The target was a DUF29 domain-containing protein from an unclassified Pleurocapsa, possibly just one domain of it, and the binder was a 79-residue minibinder.

Target sequence: MGNSKNVDQIDRDYIGWLEEQTNKLKSRSFSELDIHNLVEVLETLIRNEKSEIRNLIYQILVNFLLIDYWQEESSSQDYWREEIDNFQYQLSNKMTTNLKNLLDQELNNIYAKARRSAMRISKIENDRFPQQCPYSLAEILDNT

Starting binder: MSLLDILLDGLRDAVRDGYPDEDIDNLATLARTAASVYYIQSKDPEEAFDSLDEILNYYADELKEYGFDVDFSAFEDDN

Backbone model:
């Protein structure tokens, strides 16, 4: 009953529920905490932070690939550079030292997705786009 | 005071005040999850940890001084 009751409140009034949980922490009413849903909220925050950063890196990589390896499409070059500047600015505001260390290990997976997208956008299916990421995370973060 | 600090203080109080084991285990799970948020959000290069386990071990050692000896890895919820 307790878990079901707390789930119903979070579905109906998230801000009110959050304020109530915060007050219970401050007053040390620990037996009344909705621990299961509090953990889920925090885990969702973690997933959302990581997903947002991965998406920004992905979009930067797509535009890098189109600029560097689809030069026949010269009319789009300025657009792709503007997109990179925008995404790099957003990335610089969100990236943290610990996320950078974590995401170094994921760069190859993000790149593989970006490469597939660049192939689809350009309709170039051969090995023109490198199979291994030719960019470092430092280059991706650089917004000069 | 960060959310992690608040939770660790509360966990210490709950252990000291003899809260049920289930409530203590749930608070420890919440504190572990909050440590993961702190790890992801840290912008201070001098506070950078090589891994989440380093953060958890640091706080596990601190809690042990207050009589709380719980293996945070036993409360993982990553299934």
């Amino acid at each position: 009953m307790g878990n079901s009751k707390n789930v119903d409140q979070i579905d109906r009034d998230y801000i009110g529920w959050l304020e109530e949980q915060t007050n219970k922490l401050k007053s040390r009413s620990f037996s009344e905490l909705d621990i299961h849903n509090l953990v889920e909220v925090l885990e969702t925050l973690i997933r959302n932070e990581k997903s947002e950063i991965r998406n920004l890196i992905y979009q930067i990589l797509v535009n890098f690939l189109l600029i560097d390896y689809w030069q026949e499409e010269s009319s789009s070059q300025d657009y792709w550079r503007e997109e990179i500047d925008n995404f790099q600015y957003q990335l610089s505001n969100k990236m943290t030292t610990n996320l950078k260390n974590l995401l170094d290990q994921e760069l190859n997976n993000i790149y593989a997705k970006a490469r597939r997208s660049a192939m689809r956008i350009s309709k170039i299916e051969n090995d023109r786009f490198p199979q291994q990421c030719p960019y470092s995370l430092a280059e991706i973060l650089d917004n000069t | 005071m960060s959310l992690l600090d608040i939770l660790l203080d509360g966990l210490r109080d709950a252990v000291r005040d003899g809260y049920p084991d289930e409530d203590i285990d749930n608070l420890a799970t919440l504190a572990r999850t909050a440590a993961s948020v702190y790890y992801i959000q840290s912008k201070d290069p001098e506070e950078a940890f090589d891994s989440l386990d380093e953060i958890l071990n640091y706080y596990a050692d601190e809690l042990k001084e207050y009589g709380f000896d719980v293996d945070f890895s036993a409360f993982e919820d990553d299934n």

The site was mostly helical and hydrophobic, running from target L25 and F30 past V39, L42 and I46 to N98 and L99. The binder met it with its first two helices and the loop after them. All structures and binding outcomes here were computational predictions, not measurements.

## Mutant 1: N26V and I40E

For this binder, N26V with I40E was predicted to hinder binding. Binder N26 had rested against target I35, and I40 against K50 and L99. Burying a charge at 40 may have been costly, but the mutant had no reliable pose to check, and the parent sequence stayed.

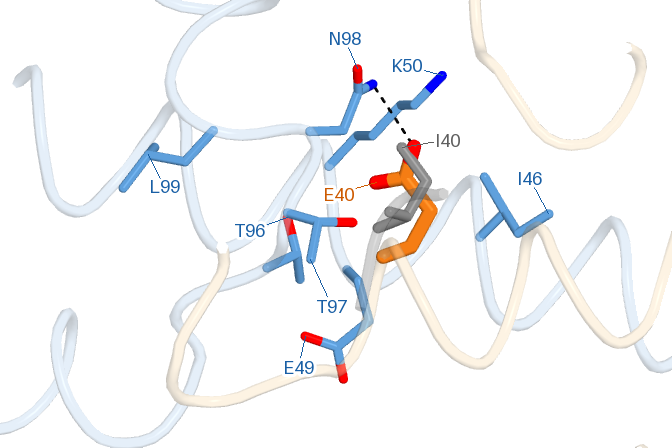
I40E near target K50, T96 and L99, with the old side chain gray, the new one orange and target residues blue. In every panel, a dashed line is a polar contact in that particular model; only those that persist from model to model count as bonds in the text.

## Mutant 2: T33L

Predicted binding, given T33L, rose sharply. In helix 2, threonine had touched target L42 and E43, and leucine kept these while reaching V39. A longer, fully nonpolar side chain probably filled this hydrophobic surface better. This became the parent sequence.

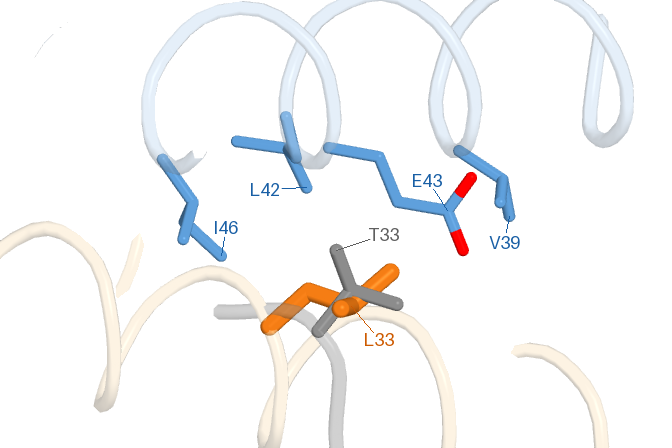
T33L beside target V39, L42, E43 and I46.

## Mutant 3: L33V

As for L33V, the binder ended up binding far worse in the model. Valine held target L42 but lost V39 and E43, and a new contact between binder D23 and target S31 did not compensate. Hydrophobicity alone seemed insufficient, since valine, like threonine, is short and beta-branched. Leucine stayed.

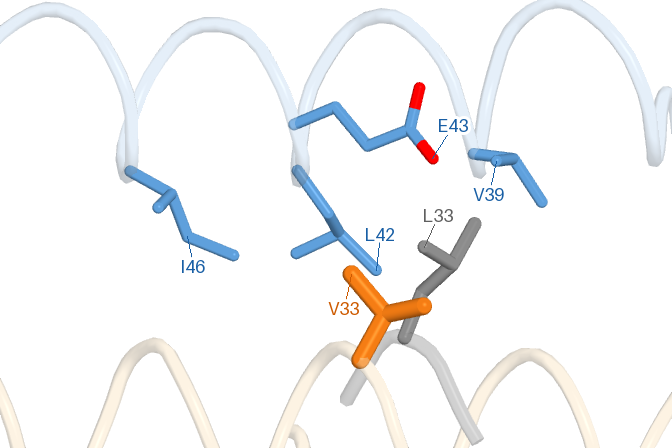
L33V beside target V39, L42, E43 and I46.

## Mutant 4: G10V and N26V

The computed binding call for G10V with N26V was a large loss. Binder G10, in helix 1, had only grazed target R28 and F30, while N26 lay against I35. Valine is a mediocre helix former and might have crowded either spot, but no dependable pose emerged to tell.

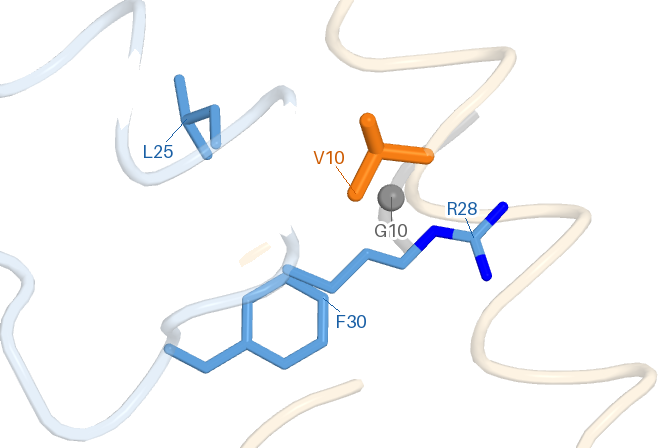
G10V near target L25, R28 and F30.

## Mutant 5: D9S, N26P and D78E

For this binder, D9S, N26P and D78E together were predicted to hinder binding severely. Binder D9 had skimmed target R28, N26 had touched I35, and D78 had made a backbone hydrogen bond with N101. Proline inside helix 2 was a plausible culprit, though the edits were not separated and the pose was uncertain.

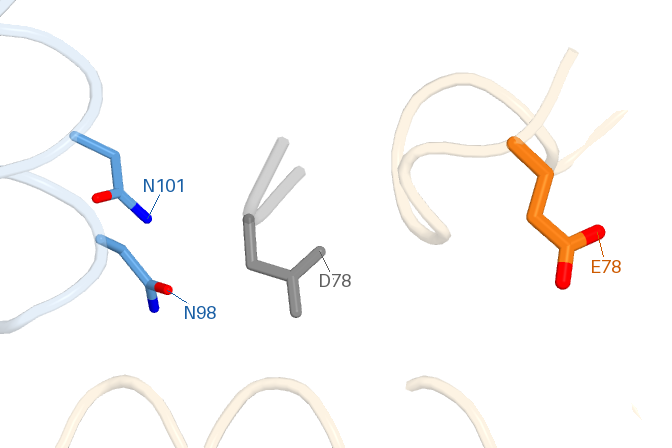
D78E near target N98 and N101, with the mutant laid onto the earlier pose.

## Mutant 6: A14R, D23N and N79Q

Modelled binding, given A14R, D23N and N79Q, dropped steeply. Binder A14 and D23 had both leaned on target F30, whereas N79 had no lasting contact. A long, charged arginine may not have fitted where alanine met the ring, but the model could not place this mutant with confidence.

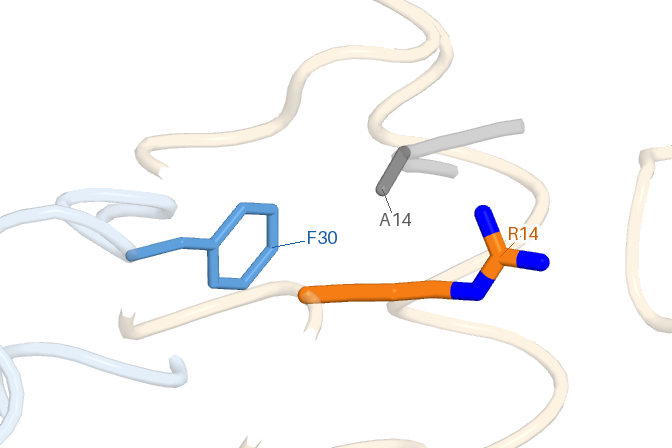
A14R beside target F30, with the mutant laid onto the earlier pose.

## Mutant 7: G10A and D78L

As for G10A with D78L, the binder ended up with better predicted binding. Alanine turned a glancing touch into real packing against target F30, and it generally steadies a helix. Near the binder's C-terminus, L78 gave up the backbone hydrogen bond with target N101 for one with K50, and settled against I46 and N98. Either edit could have helped, and both entered the parent sequence.

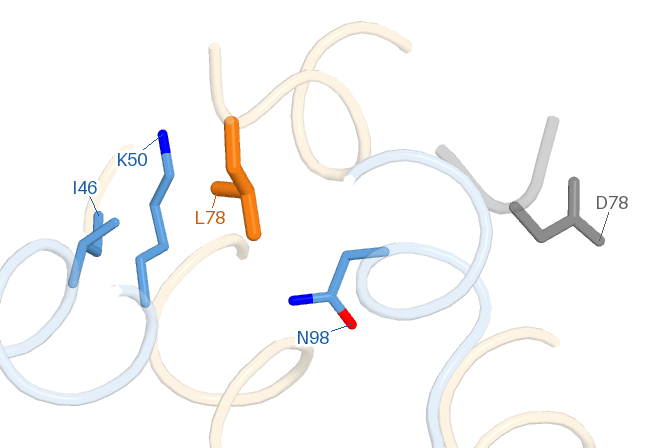
D78L near target I46, K50 and N98, with the old binder laid onto the new pose.

## Mutant 8: Q41R and E76D

The predicted binding call for Q41R with E76D was a loss. Binder loop residue Q41 had only brushed target L45 and E49, whereas arginine lay against E49 and formed a salt bridge. Shortening E76 removed a faint contact with target T97 and kept one with N98. These contacts did not explain the decline, and the parent sequence stood.

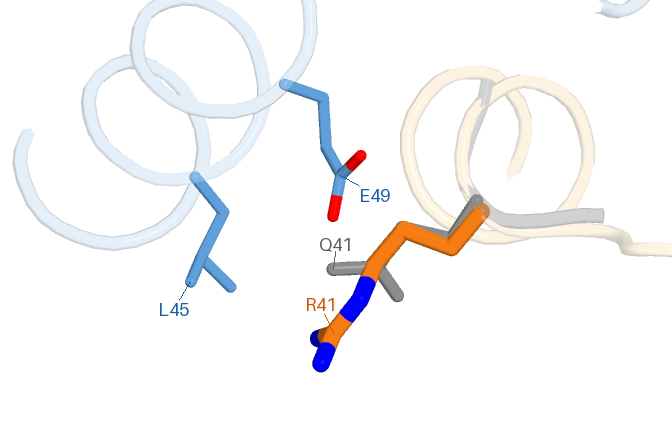
Q41R near target L45 and E49.

## Mutant 9: D23W and L30Q

For this binder, D23W with L30Q was predicted to hinder binding badly, and no trustworthy pose remained. In helix 2, D23 had adjoined target F30, and L30 had nestled against L38 and V39. A polar amide would be expected to suit that greasy patch poorly, though the bulky tryptophan could also have been responsible.

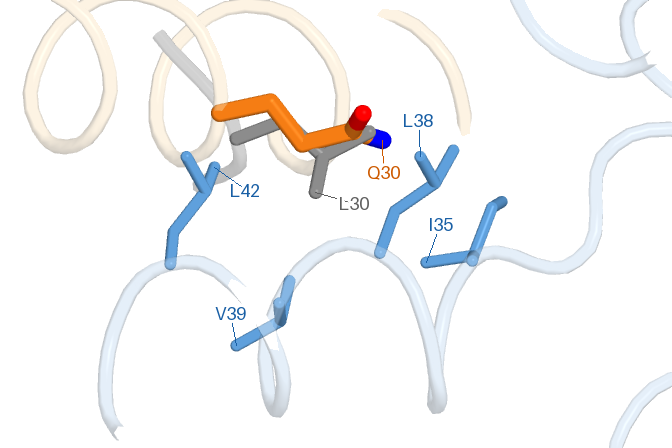
L30Q among target I35, L38, V39 and L42.

## Mutant 10: L30Y and P45T

Computed binding, given L30Y and P45T, dropped a long way, again without a convincing pose. Tyrosine may have been too large for leucine's place against target L38 and V39. Threonine may also have loosened the binder loop where P45 had met target M95 and T96.

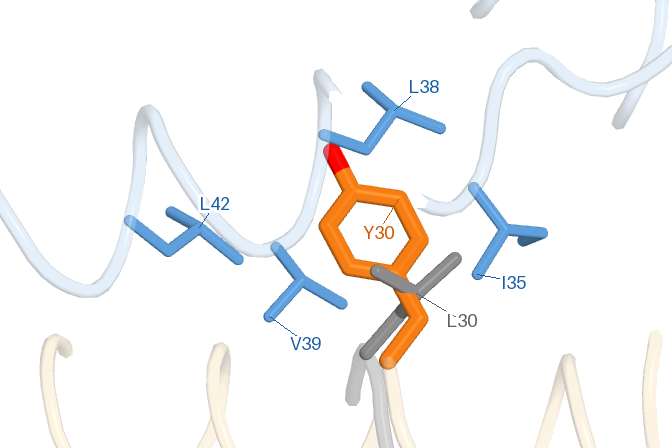
L30Y among target I35, L38, V39 and L42.

## Mutant 11: L8V, V37Y and Q41F

As for L8V, V37Y and Q41F, the binder ended up binding worse in the prediction. Position 8 stayed off the interface. Y37 kept target L45 and I46 but lost L42, while F41 lay against E49 and K50. The pose shifted, and binder I40 traded its E49 contact for a backbone hydrogen bond with T96. The aromatic rings may have displaced the loop.

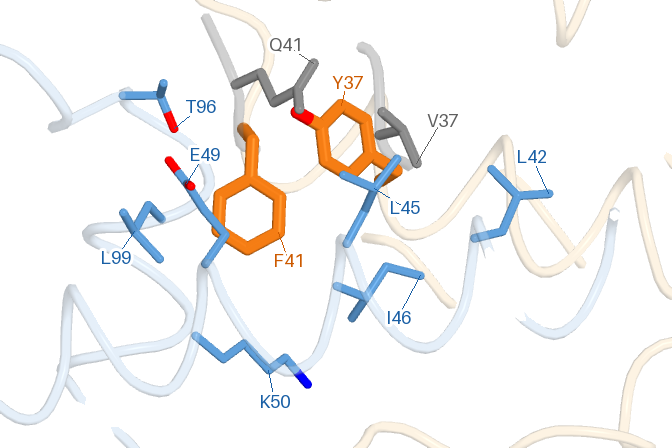
V37Y and Q41F near target L42, L45, I46, E49 and K50.

## Mutant 12: A10E

The modelled binding call for A10E was a large loss. Glutamate kept target F30, reached L25 and formed a salt bridge with R28, as did binder D17. However, binder R16 came close to the like-charged R28, and binder L30 lost target V39. The larger, charged side chain probably disturbed the fit beside F30, outweighing the new ion pairs. Alanine stayed.

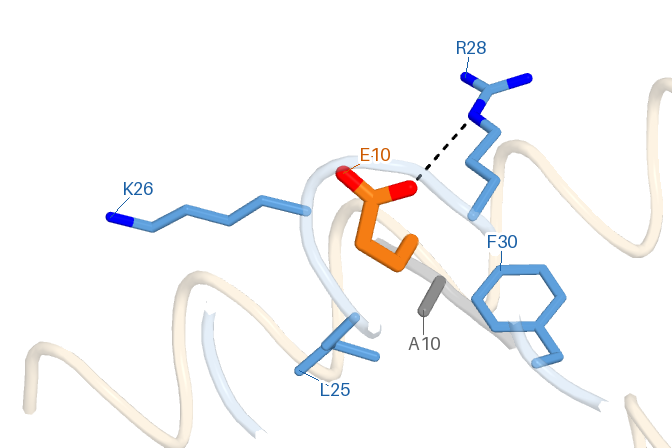
A10E near target L25, K26, R28 and F30.

## Mutant 13: A10I, D23V and P45L

For this binder, A10I, D23V and P45L together were predicted to hinder binding greatly. I10 touched target L25 as well as F30, V23 stayed on F30, and L45 lost proline's contacts with M95 and T96. Binder I6 also let go of L25. As with A10E, binder R16 approached R28 and L30 lost V39, which suggested, without isolating it, that bulk at position 10 was a problem.

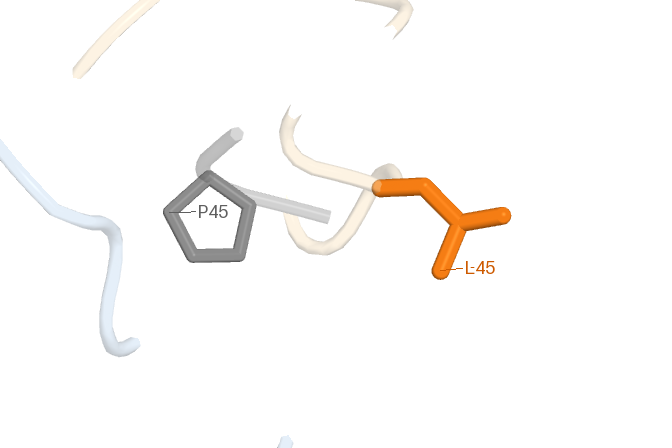
P45L, with the old binder laid onto the new pose and no target residue close enough to draw.

## Mutant 14: Q41R, P45D and L78D

Predicted binding, given Q41R, P45D and L78D, dropped. R41 again paired with target E49, but D45 lost M95 and T96, and D78 lost I46, N98 and the backbone bond with K50. Binder V37 also slipped off L42. The salt bridge apparently could not repay the lost packing, so the parent sequence was kept.

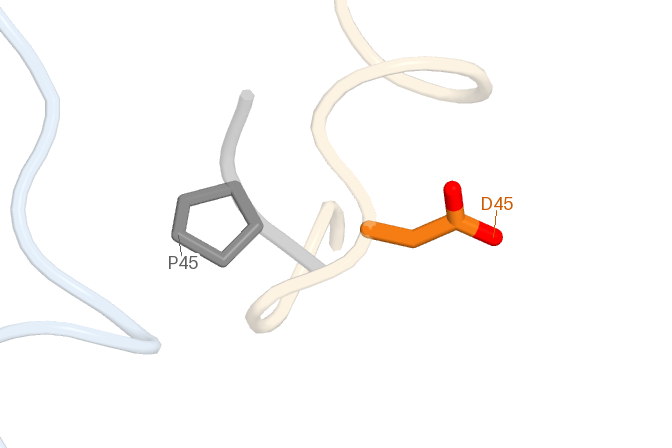
P45D, with the old binder laid onto the new pose and no target residue within drawing range.

## Mutant 15: V37P, I40Y and I55K

As for V37P, I40Y and I55K, the binder ended up binding better in the model. The pose shifted, and position 37 moved from target L42, L45 and I46 to N98, L99 and L102. Y40 gave up isoleucine's contact with E49, and position 55, in helix 3, remained off the interface.

The unedited Y38 now met target I46 and E49, and L33 gained I46, although L78 lost its backbone bond with K50. Proline may have reshaped the loop to present Y38, but no edit was tested alone. All three joined the parent sequence.

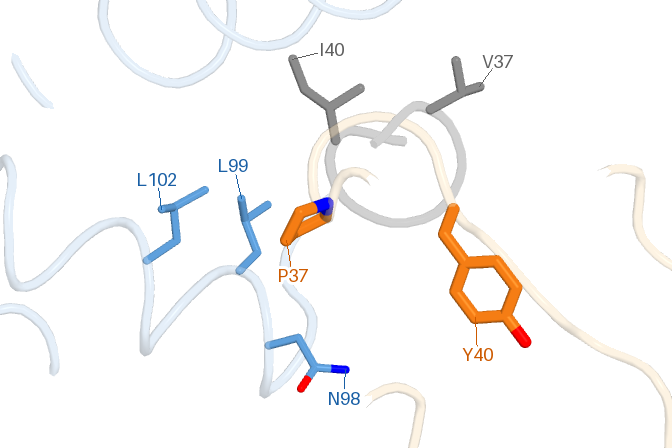
V37P and I40Y, with target N98, L99 and L102 drawn and the old binder laid onto the new pose.

## Mutant 16: L33T

The computed binding call for L33T was a loss. Leucine had spanned target V39, L42, E43 and I46, whereas threonine retained only L42. Binder L3 and A34 picked up L42 and Y39 gained I46, but I6 lost K26 and Y38 lost I46 and I53. Leucine's reach seemed to matter in this pose too.

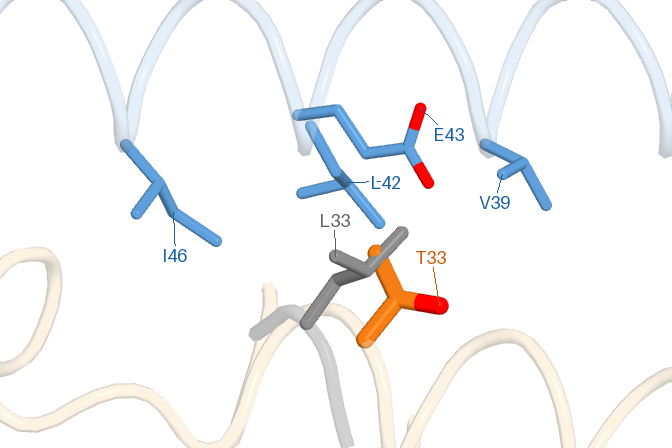
L33T beside target V39, L42, E43 and I46.

## What the predictions favored

The best design was mutant 15, carrying G10A, T33L, V37P, I40Y, I55K and D78L. Its modelled interface was confident, and its predicted binding was far better than the starting binder's.

Final binder: MSLLDILLDALRDAVRDGYPDEDIDNLATLARLAASPYYYQSKDPEEAFDSLDEKLNYYADELKEYGFDVDFSAFEDLN

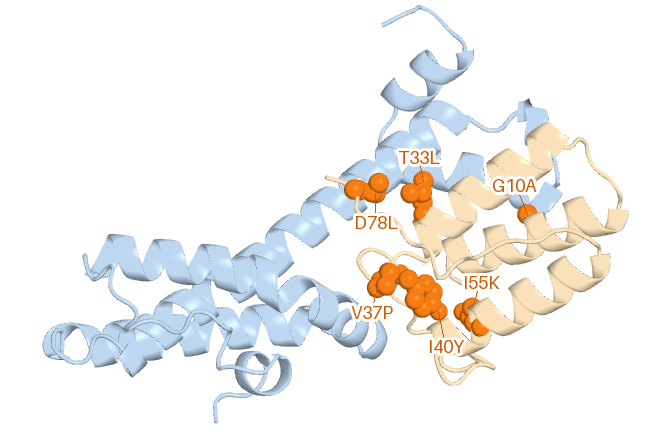
The final complex, with the target pale blue, the binder pale orange and side chains that differ from the start as orange spheres.

Overall, the predictions favored nonpolar side chains sized to each spot. The clearest case was binder position 33, where leucine covered target V39, L42, E43 and I46 and beat valine and threonine in single edits. Target F30 was best served by small alanines at binder 10 and 14, alongside Y19, D23 and L27. Binder L30 lay against target L38 and V39, and D13 paired with R28.

In the binder's loop, the favored arrangement put P37 against target N98, L99 and L102, with the aromatic Y38 wedged among I46, I53, L99 and their neighbors. At the tail, L78 lay along target E43, I46 and R47, while D77 paired with K50.

The predictions argued against short, beta-branched residues at binder 33 and anything larger than alanine at 10. Replacing N26, L30 or P45 also went with poorer predicted binding, though always alongside other edits. New salt bridges from binder 10 or 41 were not enough to improve the predictions, which tended to favor keeping the hydrophobic packing intact.